Substitutions in a nanobody against nuclear transport factor 2

The target is nuclear transport factor 2 from Dictyostelium discoideum: MQSVDPQVVGVGKQFVEHYYGIFDSNRAGLTQIYQQQTTLTWEGKFLSGADAIVKHIVELPFQQTNRKINSIDCQQTYQPGIMITVTGTLIIDGEAKNQLKFVQVFNLASNNGSFLLINDFFRLVLD

The starting nanobody, numbered sequentially along its chain, is: QVQLQESGGGLVQPGSSLRLSCAASGFTFEKYAMAWVRQAPGKGPEWVSSIFPKGDNTWYATSVKGRFSISRDNPSKTLYLQMNSLRPEDSAVYYCARRWFIFGPHPKEYRGQGTQVTVSS

In silico complex, binder last:
Amino acid sequence: MQSVDPQVVGVGKQFVEHYYGIFDSNRAGLTQIYQQQTTLTWEGKFLSGADAIVKHIVELPFQQTNRKINSIDCQQTYQPGIMITVTGTLIIDGEAKNQLKFVQVFNLASNNGSFLLINDFFRLVLD
Amino acid sequence: QVQLQESGGGLVQPGSSLRLSCAASGFTFEKYAMAWVRQAPGKGPEWVSSIFPKGDNTWYATSVKGRFSISRDNPSKTLYLQMNSLRPEDSAVYYCARRWFIFGPHPKEYRGQGTQVTVSS
Repeated sequence: MQSVDPQVVGVGKQFVEHYYGIFDSNRAGLTQIYQQQTTLTWEGKFLSGADAIVKHIVELPFQQTNRKINSIDCQQTYQPGIMITVTGTLIIDGEAKNQLKFVQVFNLASNNGSFLLINDFFRLVLD
Repeated sequence: QVQLQESGGGLVQPGSSLRLSCAASGFTFEKYAMAWVRQAPGKGPEWVSSIFPKGDNTWYATSVKGRFSISRDNPSKTLYLQMNSLRPEDSAVYYCARRWFIFGPHPKEYRGQGTQVTVSS
């Protein structure tokens, strides 16, 4: 039976918990995660580098977010690293009727026992 | 202040096993990821293995995967490295290292004094 290495899944799920913990509590703290080499495509807008990415996220027109995670899929990459796909529902400013489905993809590069975020794709899923 | 003290190294023959220990004090051990790093003479440091704060996730360098096992006991503030099927290329000083995050560059890594492992026939 084929399956993903449990260690890859474990690392990927811990990253998702860490990332959204910071995003949903104080998104300026994402300077801890985004690097100079990181790229983000946010709803089709391409951003490169930690300063541009964090500025974009901090300036989003809402005060707080909460989310429900529906799925987390992880695979090891040949870089080496971990690719992570997350689906879920985002709740803006505590308003439960303002639930937005999203997908986010993270590409982490393995670097001497640490993982560096290299690529990030965020999309609202519109019906 | 952060203190890390490694022990359990020694001189062994190829194919042998050793268990390294690292006693930690001066910080809230269970809030931190921990790692083992080794350094052979004339070489730079080489990451060996890491473990998450709760001990639920581990990962290894390719050179040791399947032979080494990292673990921790948070109540006793102790980190372990079980080393099986030792090879001469595993010879190095082994350091216990504290890490805050494993995601992104780690701005500060604190290490102990190290314990020597020598594998020779």

All structures and changes in binding described here are computed predictions, not laboratory measurements.

The first design makes two substitutions in the binder, S50Q in CDR2 and G104I in CDR3. The starting nanobody has no reliable placement on the target, so neither old residue has contacts we can assign. When it comes to this pair, predicted binding probably gets worse. The variant cannot be placed either, and the starting sequence remains the working design.

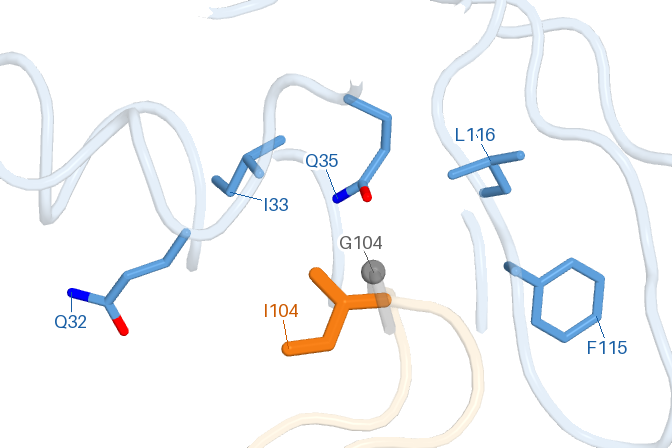
G104I is shown with target Q32, I33, Q35, F115 and L116, the old side chain in gray, the new one in orange and the target residues in blue. The close-ups each come from a single predicted structure, whose polar contacts are dashed; the text counts only contacts that most of the models share.

Next, K31L replaces a CDR1 lysine, whose partners are likewise unknown. With K31L, the modelled association seems to deteriorate, though with some doubt. There is still no dependable complex to explain why, and the lysine stays.

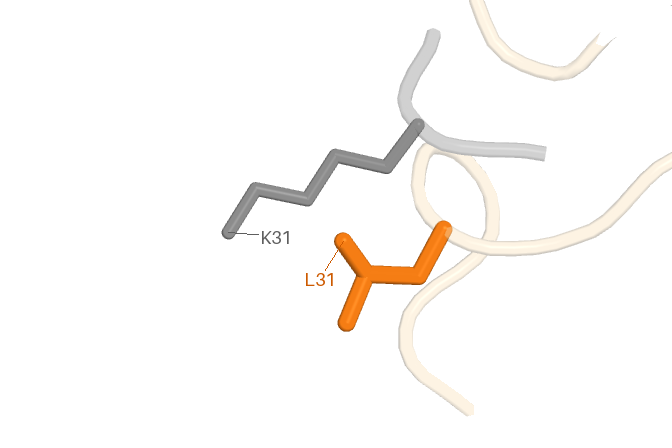
K31L is shown, with no target residue near enough to draw.

W59L in CDR2 comes with R99Q and I102H in CDR3, again without starting contacts to consult. Think of these as a probable downgrade to predicted binding. The placement remains uncertain, the three effects cannot be separated, and none of the substitutions is kept.

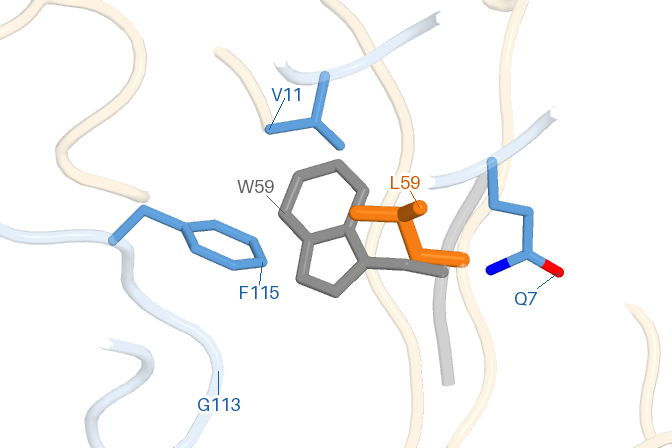
W59L is shown with target Q7, V11, G113 and F115.

G104F returns to the CDR3 glycine, this time alone and with an aromatic ring. It would seem that G104F leaves predicted affinity lower, though not certainly. No trustworthy pose emerges, so a dislike of bulk here is only a guess. The glycine stays.

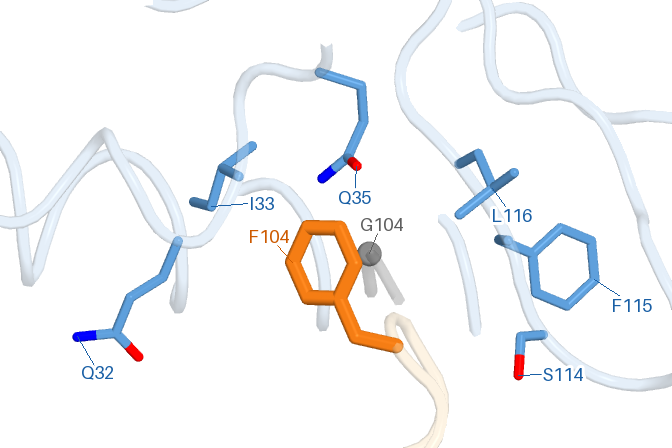
G104F is shown with target Q32, I33, Q35, S114, F115 and L116.

T58A trims a CDR2 threonine that has no assignable contacts. When it is introduced into the working design, predicted binding is improved. The nanobody now takes a definite pose, with the backbone of A58 hydrogen bonded to target Q7, on the N-terminal helix. Since this is a main-chain contact, the benefit may come from removing a beta-branched side chain and letting the segment settle. T58A is carried forward.

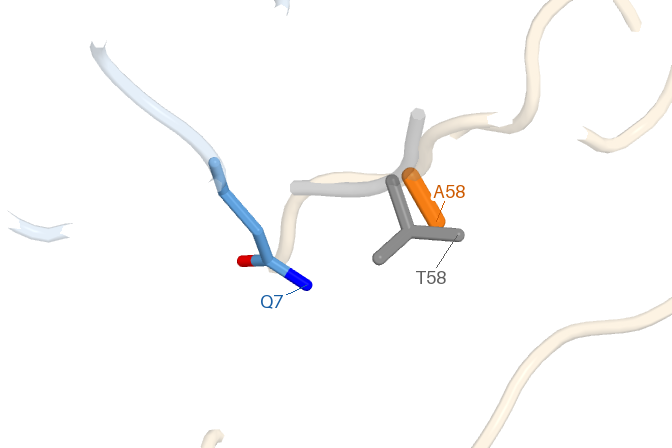
T58A is shown with target Q7.

W59M and P105H are tried together. Binder W59 lies against target G113 and F115 and hydrogen bonds to the G113 backbone, while P105, in CDR3, rests on target Q35 and L116. Now, when it comes to this pair, predicted binding gets worse. The defined pose is lost. Methionine lacks the indole NH and histidine lacks proline's backbone constraint, so either could be responsible, and both are dropped.

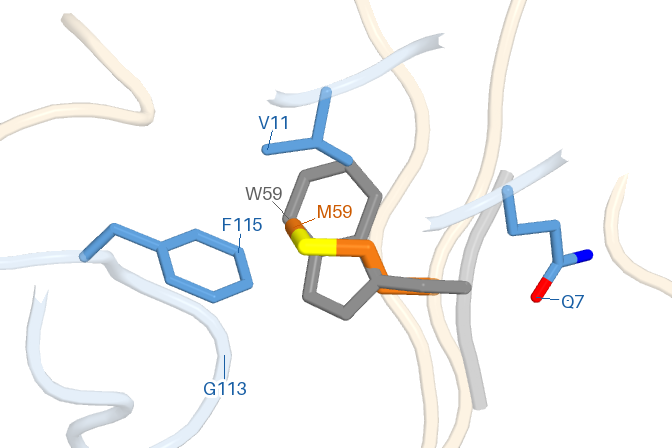
W59M is shown with target Q7, V11, G113 and F115.

F103Y adds a hydroxyl to a CDR3 ring nestled among target V11, Q14, F15 and H18 on the helix and F115 on a strand. With F103Y, the computed association seems to deteriorate. The binder can no longer be placed reliably, which suggests that this largely nonpolar pocket has no room or no partner for the hydroxyl. F103 stays.

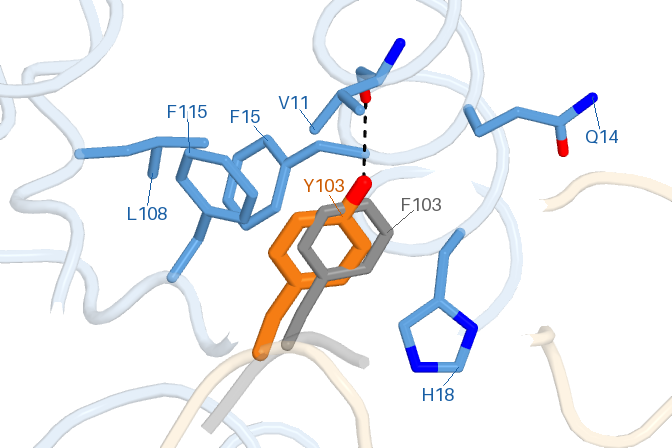
F103Y is shown with target V11, Q14, F15, H18, L108 and F115.

W59I changes only the tryptophan that meets target G113 and F115. Think of it as a downgrade to predicted binding. Again the pose becomes uncertain. Hydrophobicity alone is apparently insufficient, as isoleucine offers neither a flat ring nor a side-chain donor, and W59 is retained.

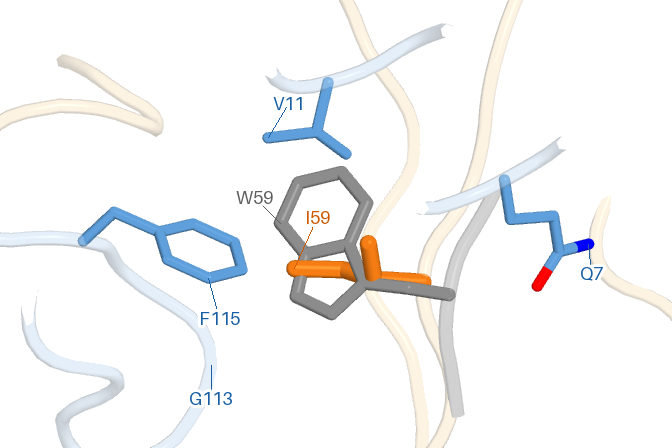
W59I is shown with target Q7, V11, G113 and F115.

The next design combines N57T in CDR2 with H106V in CDR3. Binder N57 hydrogen bonds to the backbone of target Q7, and H106 just grazes target S114. It would seem that the pair leaves predicted affinity higher. T57 sits against target G10 and V11, while V106 brushes target N111, N112 and S114. Threonine's methyl group plausibly suits the flat spot that glycine leaves on the helix, although this design alone cannot apportion credit. Both substitutions are kept.

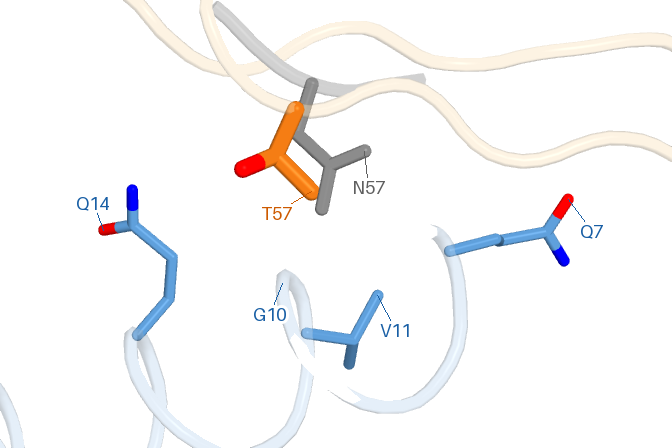
N57T is shown with target Q7, G10, V11 and Q14.

V106P replaces that new valine, with its light contacts to target N111, N112 and S114. When proline is introduced into the working design, predicted binding is left essentially unchanged. It only skims target N111, so little seems to depend on the valine's contacts. The substitution is not adopted.

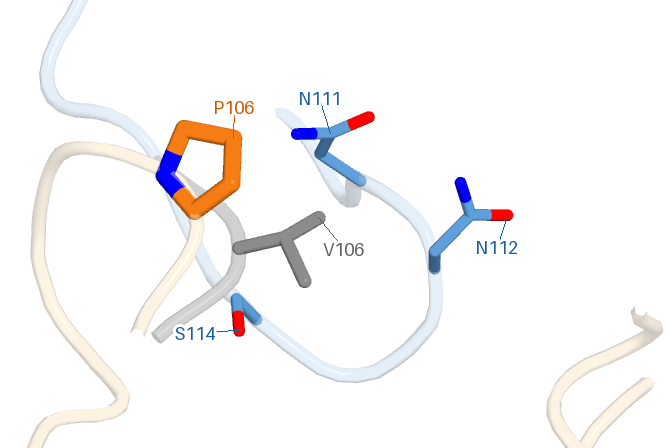
V106P is shown with target N111, N112 and S114.

P107S and K108Y lie further along CDR3, where P107 leans on target S114 and K108 has no persistent partner. When it comes to these two, predicted binding stays where it was. S107 makes no lasting contact, but Y108 hydrogen bonds to the backbone of target N112. Elsewhere, binder F52 takes over from W59 against target V11, binder R99 shifts its hydrogen bond from the backbone of target N112 to that of G113, and binder P105 leaves target Q35. Gains and losses may simply cancel, and the working design is unchanged.

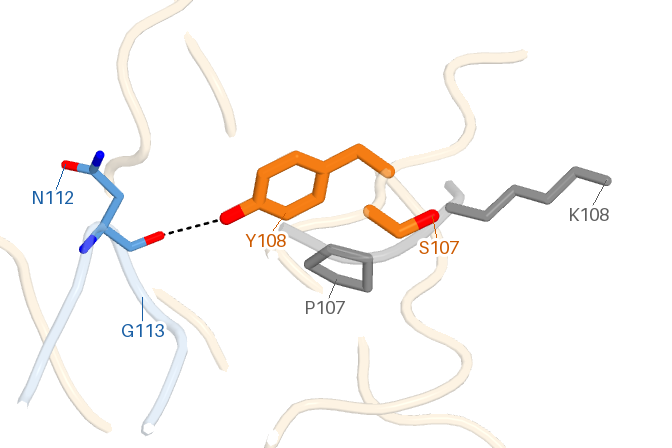
K108Y and P107S are shown with target N112 and G113, the old binder superimposed on the new pose.

T57N restores asparagine where threonine sits against target G10 and V11. With this reversal, the modelled association seems to deteriorate. N57 hydrogen bonds to target Q14 and the backbone of G10, yet binder W59 loses both its hydrogen bond and its packing with target G113, and binder F101 leaves target Q32. The new polar contacts appear to come at the cost of the fit elsewhere. This isolates a benefit of T57, which stays.

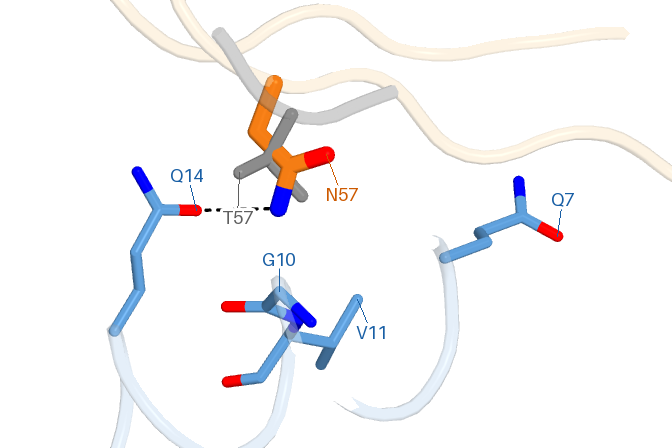
T57N is shown with target Q7, G10, V11 and Q14.

F101N, V106P and K108Y then alter CDR3 together. F101 rests on target Q32, V106 brushes target N111, N112 and S114, and K108 has no regular contact. Think of the trio as an upgrade to predicted binding. The contacts do not explain it, since N101 only grazes target H18 and Q32 and neither P106 nor Y108 engages steadily. The earlier neutral results with V106P and K108Y hint at F101N, but a combined effect is also possible. All three are carried forward.

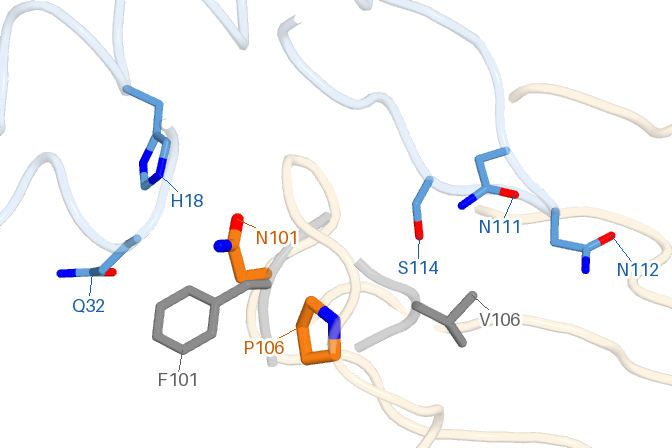
F101N and V106P are shown with target H18, Q32, N111, N112 and S114.

W59H puts a smaller ring in place of the tryptophan, which now covers target V11, G113 and F115 and hydrogen bonds to the G113 backbone. It would seem that W59H leaves predicted affinity where it was. Histidine preserves that bond and the packing against V11 and F115, so an aromatic ring bearing an NH appears to supply what matters. The working design keeps tryptophan.

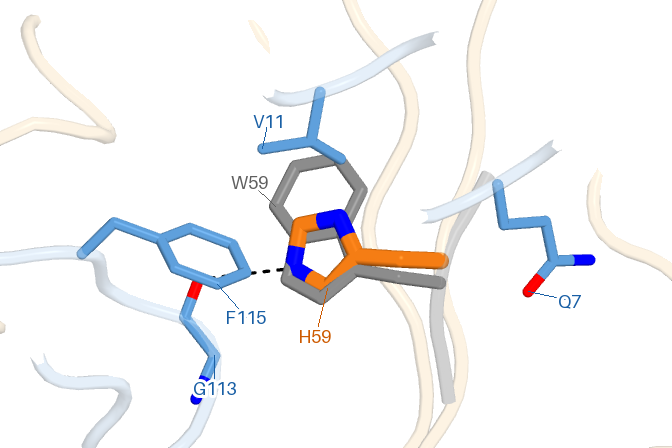
W59H is shown with target Q7, V11, G113 and F115.

W59N offers an amide to the same patch of target V11, G113 and F115. When it is introduced into the working design, predicted binding is slightly weakened. N59 lies against target Q7 and V11, giving up G113 and F115. New hydrogen bonds to target Q7 from binder K65 and the backbone of binder Y60 may cushion the loss. W59 stays.

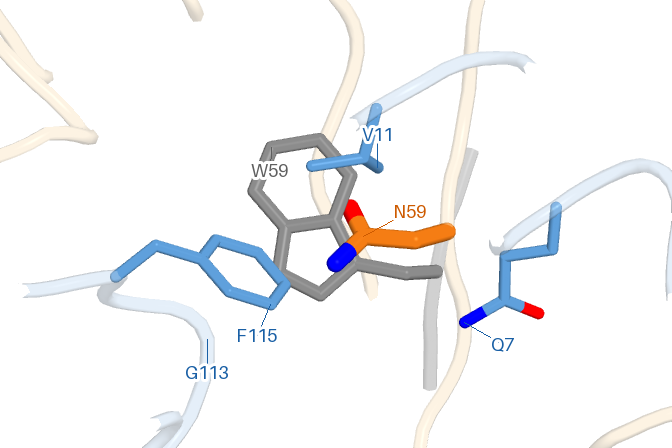
W59N is shown with target Q7, V11, G113 and F115.

R99N shortens a CDR3 arginine that makes only glancing contact with target S114. Now, when it comes to R99N, predicted binding gets better. N99 hydrogen bonds to S114, and binder P106 closes against the same serine. A compact, neutral amide probably fits beside this strand more easily than a long, charged side chain. R99N joins the working design.

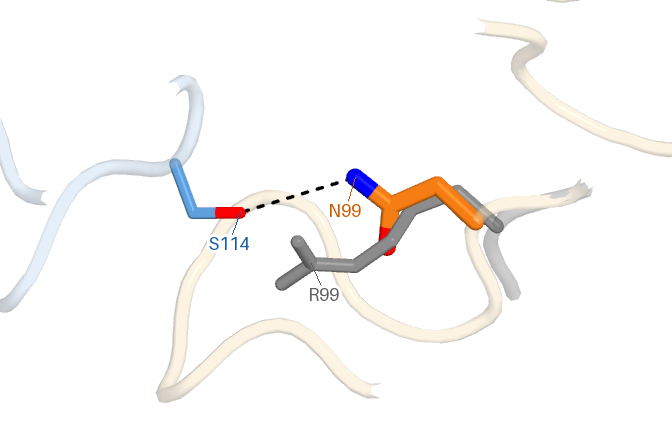
R99N is shown with target S114.

T57Y and P106S change the threonine on target G10 and V11 and the proline on target S114. With both, the computed association seems to hold. Y57 spreads over target P6, Q7 and G10, and S106 hydrogen bonds to target S114 and the backbones of N111 and S114. Against that, binder D56 loses its hydrogen bond to target Q14, and W59 loses target V11 and its bond to G113. It looks like an even trade, and neither substitution is kept.

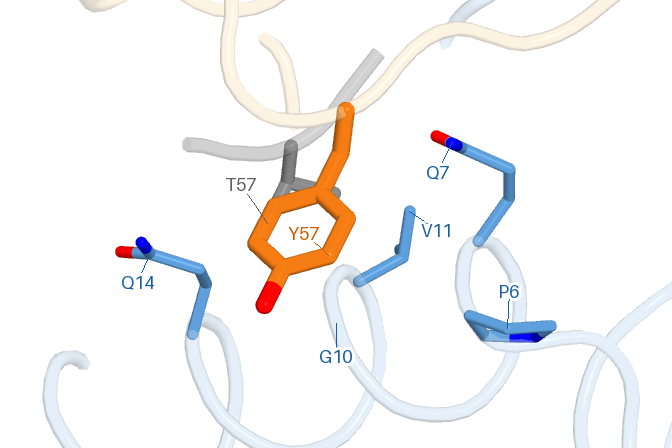
T57Y is shown with target P6, Q7, G10, V11 and Q14.

A58T is paired with G104D. Binder A58 by now scarcely reaches target Q7, whereas G104 hydrogen bonds main chain to main chain with target F115. Think of this pair as a downgrade to predicted binding. T58 still only grazes Q7, while D104 lies against target Q32 and gives up the F115 bond. The bonds from binder D56 to target Q14 and from binder N99 to target S114 also go. A side chain at 104 may push the loop off the strand, but A58T also undoes an earlier gain, so the blame cannot be assigned. Both are dropped.

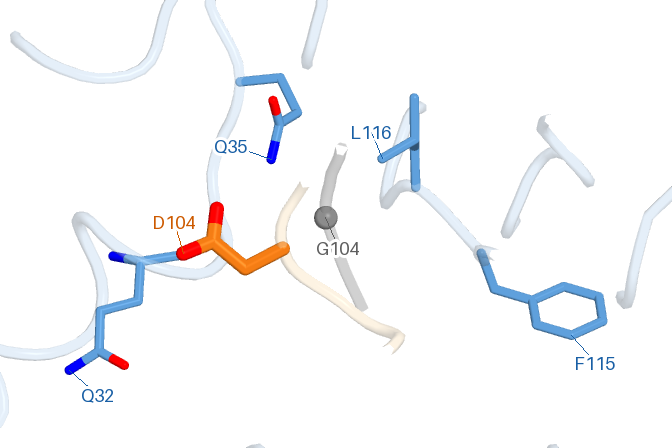
G104D is shown with target Q32, Q35, F115 and L116.

P107S is now made alone, at a proline that no longer has a stable contact with the target. It would seem that P107S leaves predicted affinity far higher. The serine has no stable contact either. Binder F103 gains packing against target V11 and P106 against target N111, while T57 loses V11 and N99 loses its bond to target S114. These shifts hardly explain so large a gain, though relieving the stiffness of consecutive prolines may let CDR3 seat better. The same substitution was neutral alongside K108Y before N99, N101 and P106 were present, so its value probably depends on the surrounding loop. It is kept.

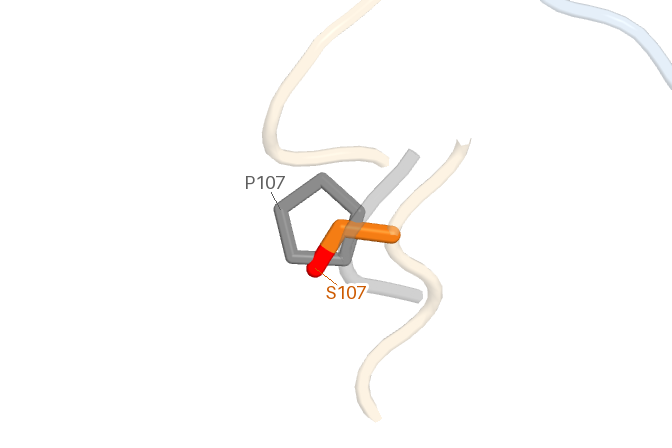
P107S is shown, with no target residue near enough to draw.

This last design is the best overall, and is predicted to bind far better than the start, with a confidently modelled interface. It carries N57T, T58A, R99N, F101N, H106P, P107S and K108Y: QVQLQESGGGLVQPGSSLRLSCAASGFTFEKYAMAWVRQAPGKGPEWVSSIFPKGDTAWYATSVKGRFSISRDNPSKTLYLQMNSLRPEDSAVYYCARNWNIFGPPSYEYRGQGTQVTVSS

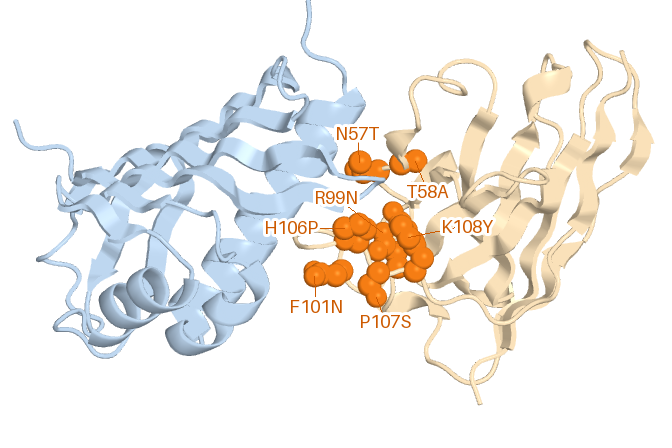
The whole final complex is shown with the target in pale blue, the binder in pale orange and the side chains that differ from the start as orange spheres.

The predictions favor a binder that grips both the target's N-terminal helix and its strand from S114 to L116. Binder F103 fills the pocket formed by target V11, Q14, F15, H18 and F115, where phenylalanine is preferred to tyrosine. Around it, recognition runs through the main chain, with binder I102 and G104 pairing with the backbone of target F115 and the backbone of binder N101 bonding to target S114. Binder P105 rests on target Q35 and L116, P106 rests on target N111 and S114, and Y108 bonds to the backbone of target N112. In this loop, asparagine is favored over arginine at 99 and serine over proline at 107, although neither ends up with a steady contact.

In CDR2, the predictions favor threonine over asparagine at 57, against target G10, and alanine over threonine at 58. At 59 they favor an aromatic hydrogen bond donor, tryptophan or histidine, that can cover target V11 and F115 and reach the G113 backbone. Binder F52 against target V11 and Q14, D56 bonded to target Q14, framework W47 against target N112 and G113, and a salt bridge from framework K65 to target D5 complete the interface, though none was varied. The changes to avoid, on these predictions, are a hydroxyl on the ring at 103, an aliphatic side chain at 59, probably bulk or charge in place of G104, and new hydrogen bonds that come at the expense of neighbouring contacts.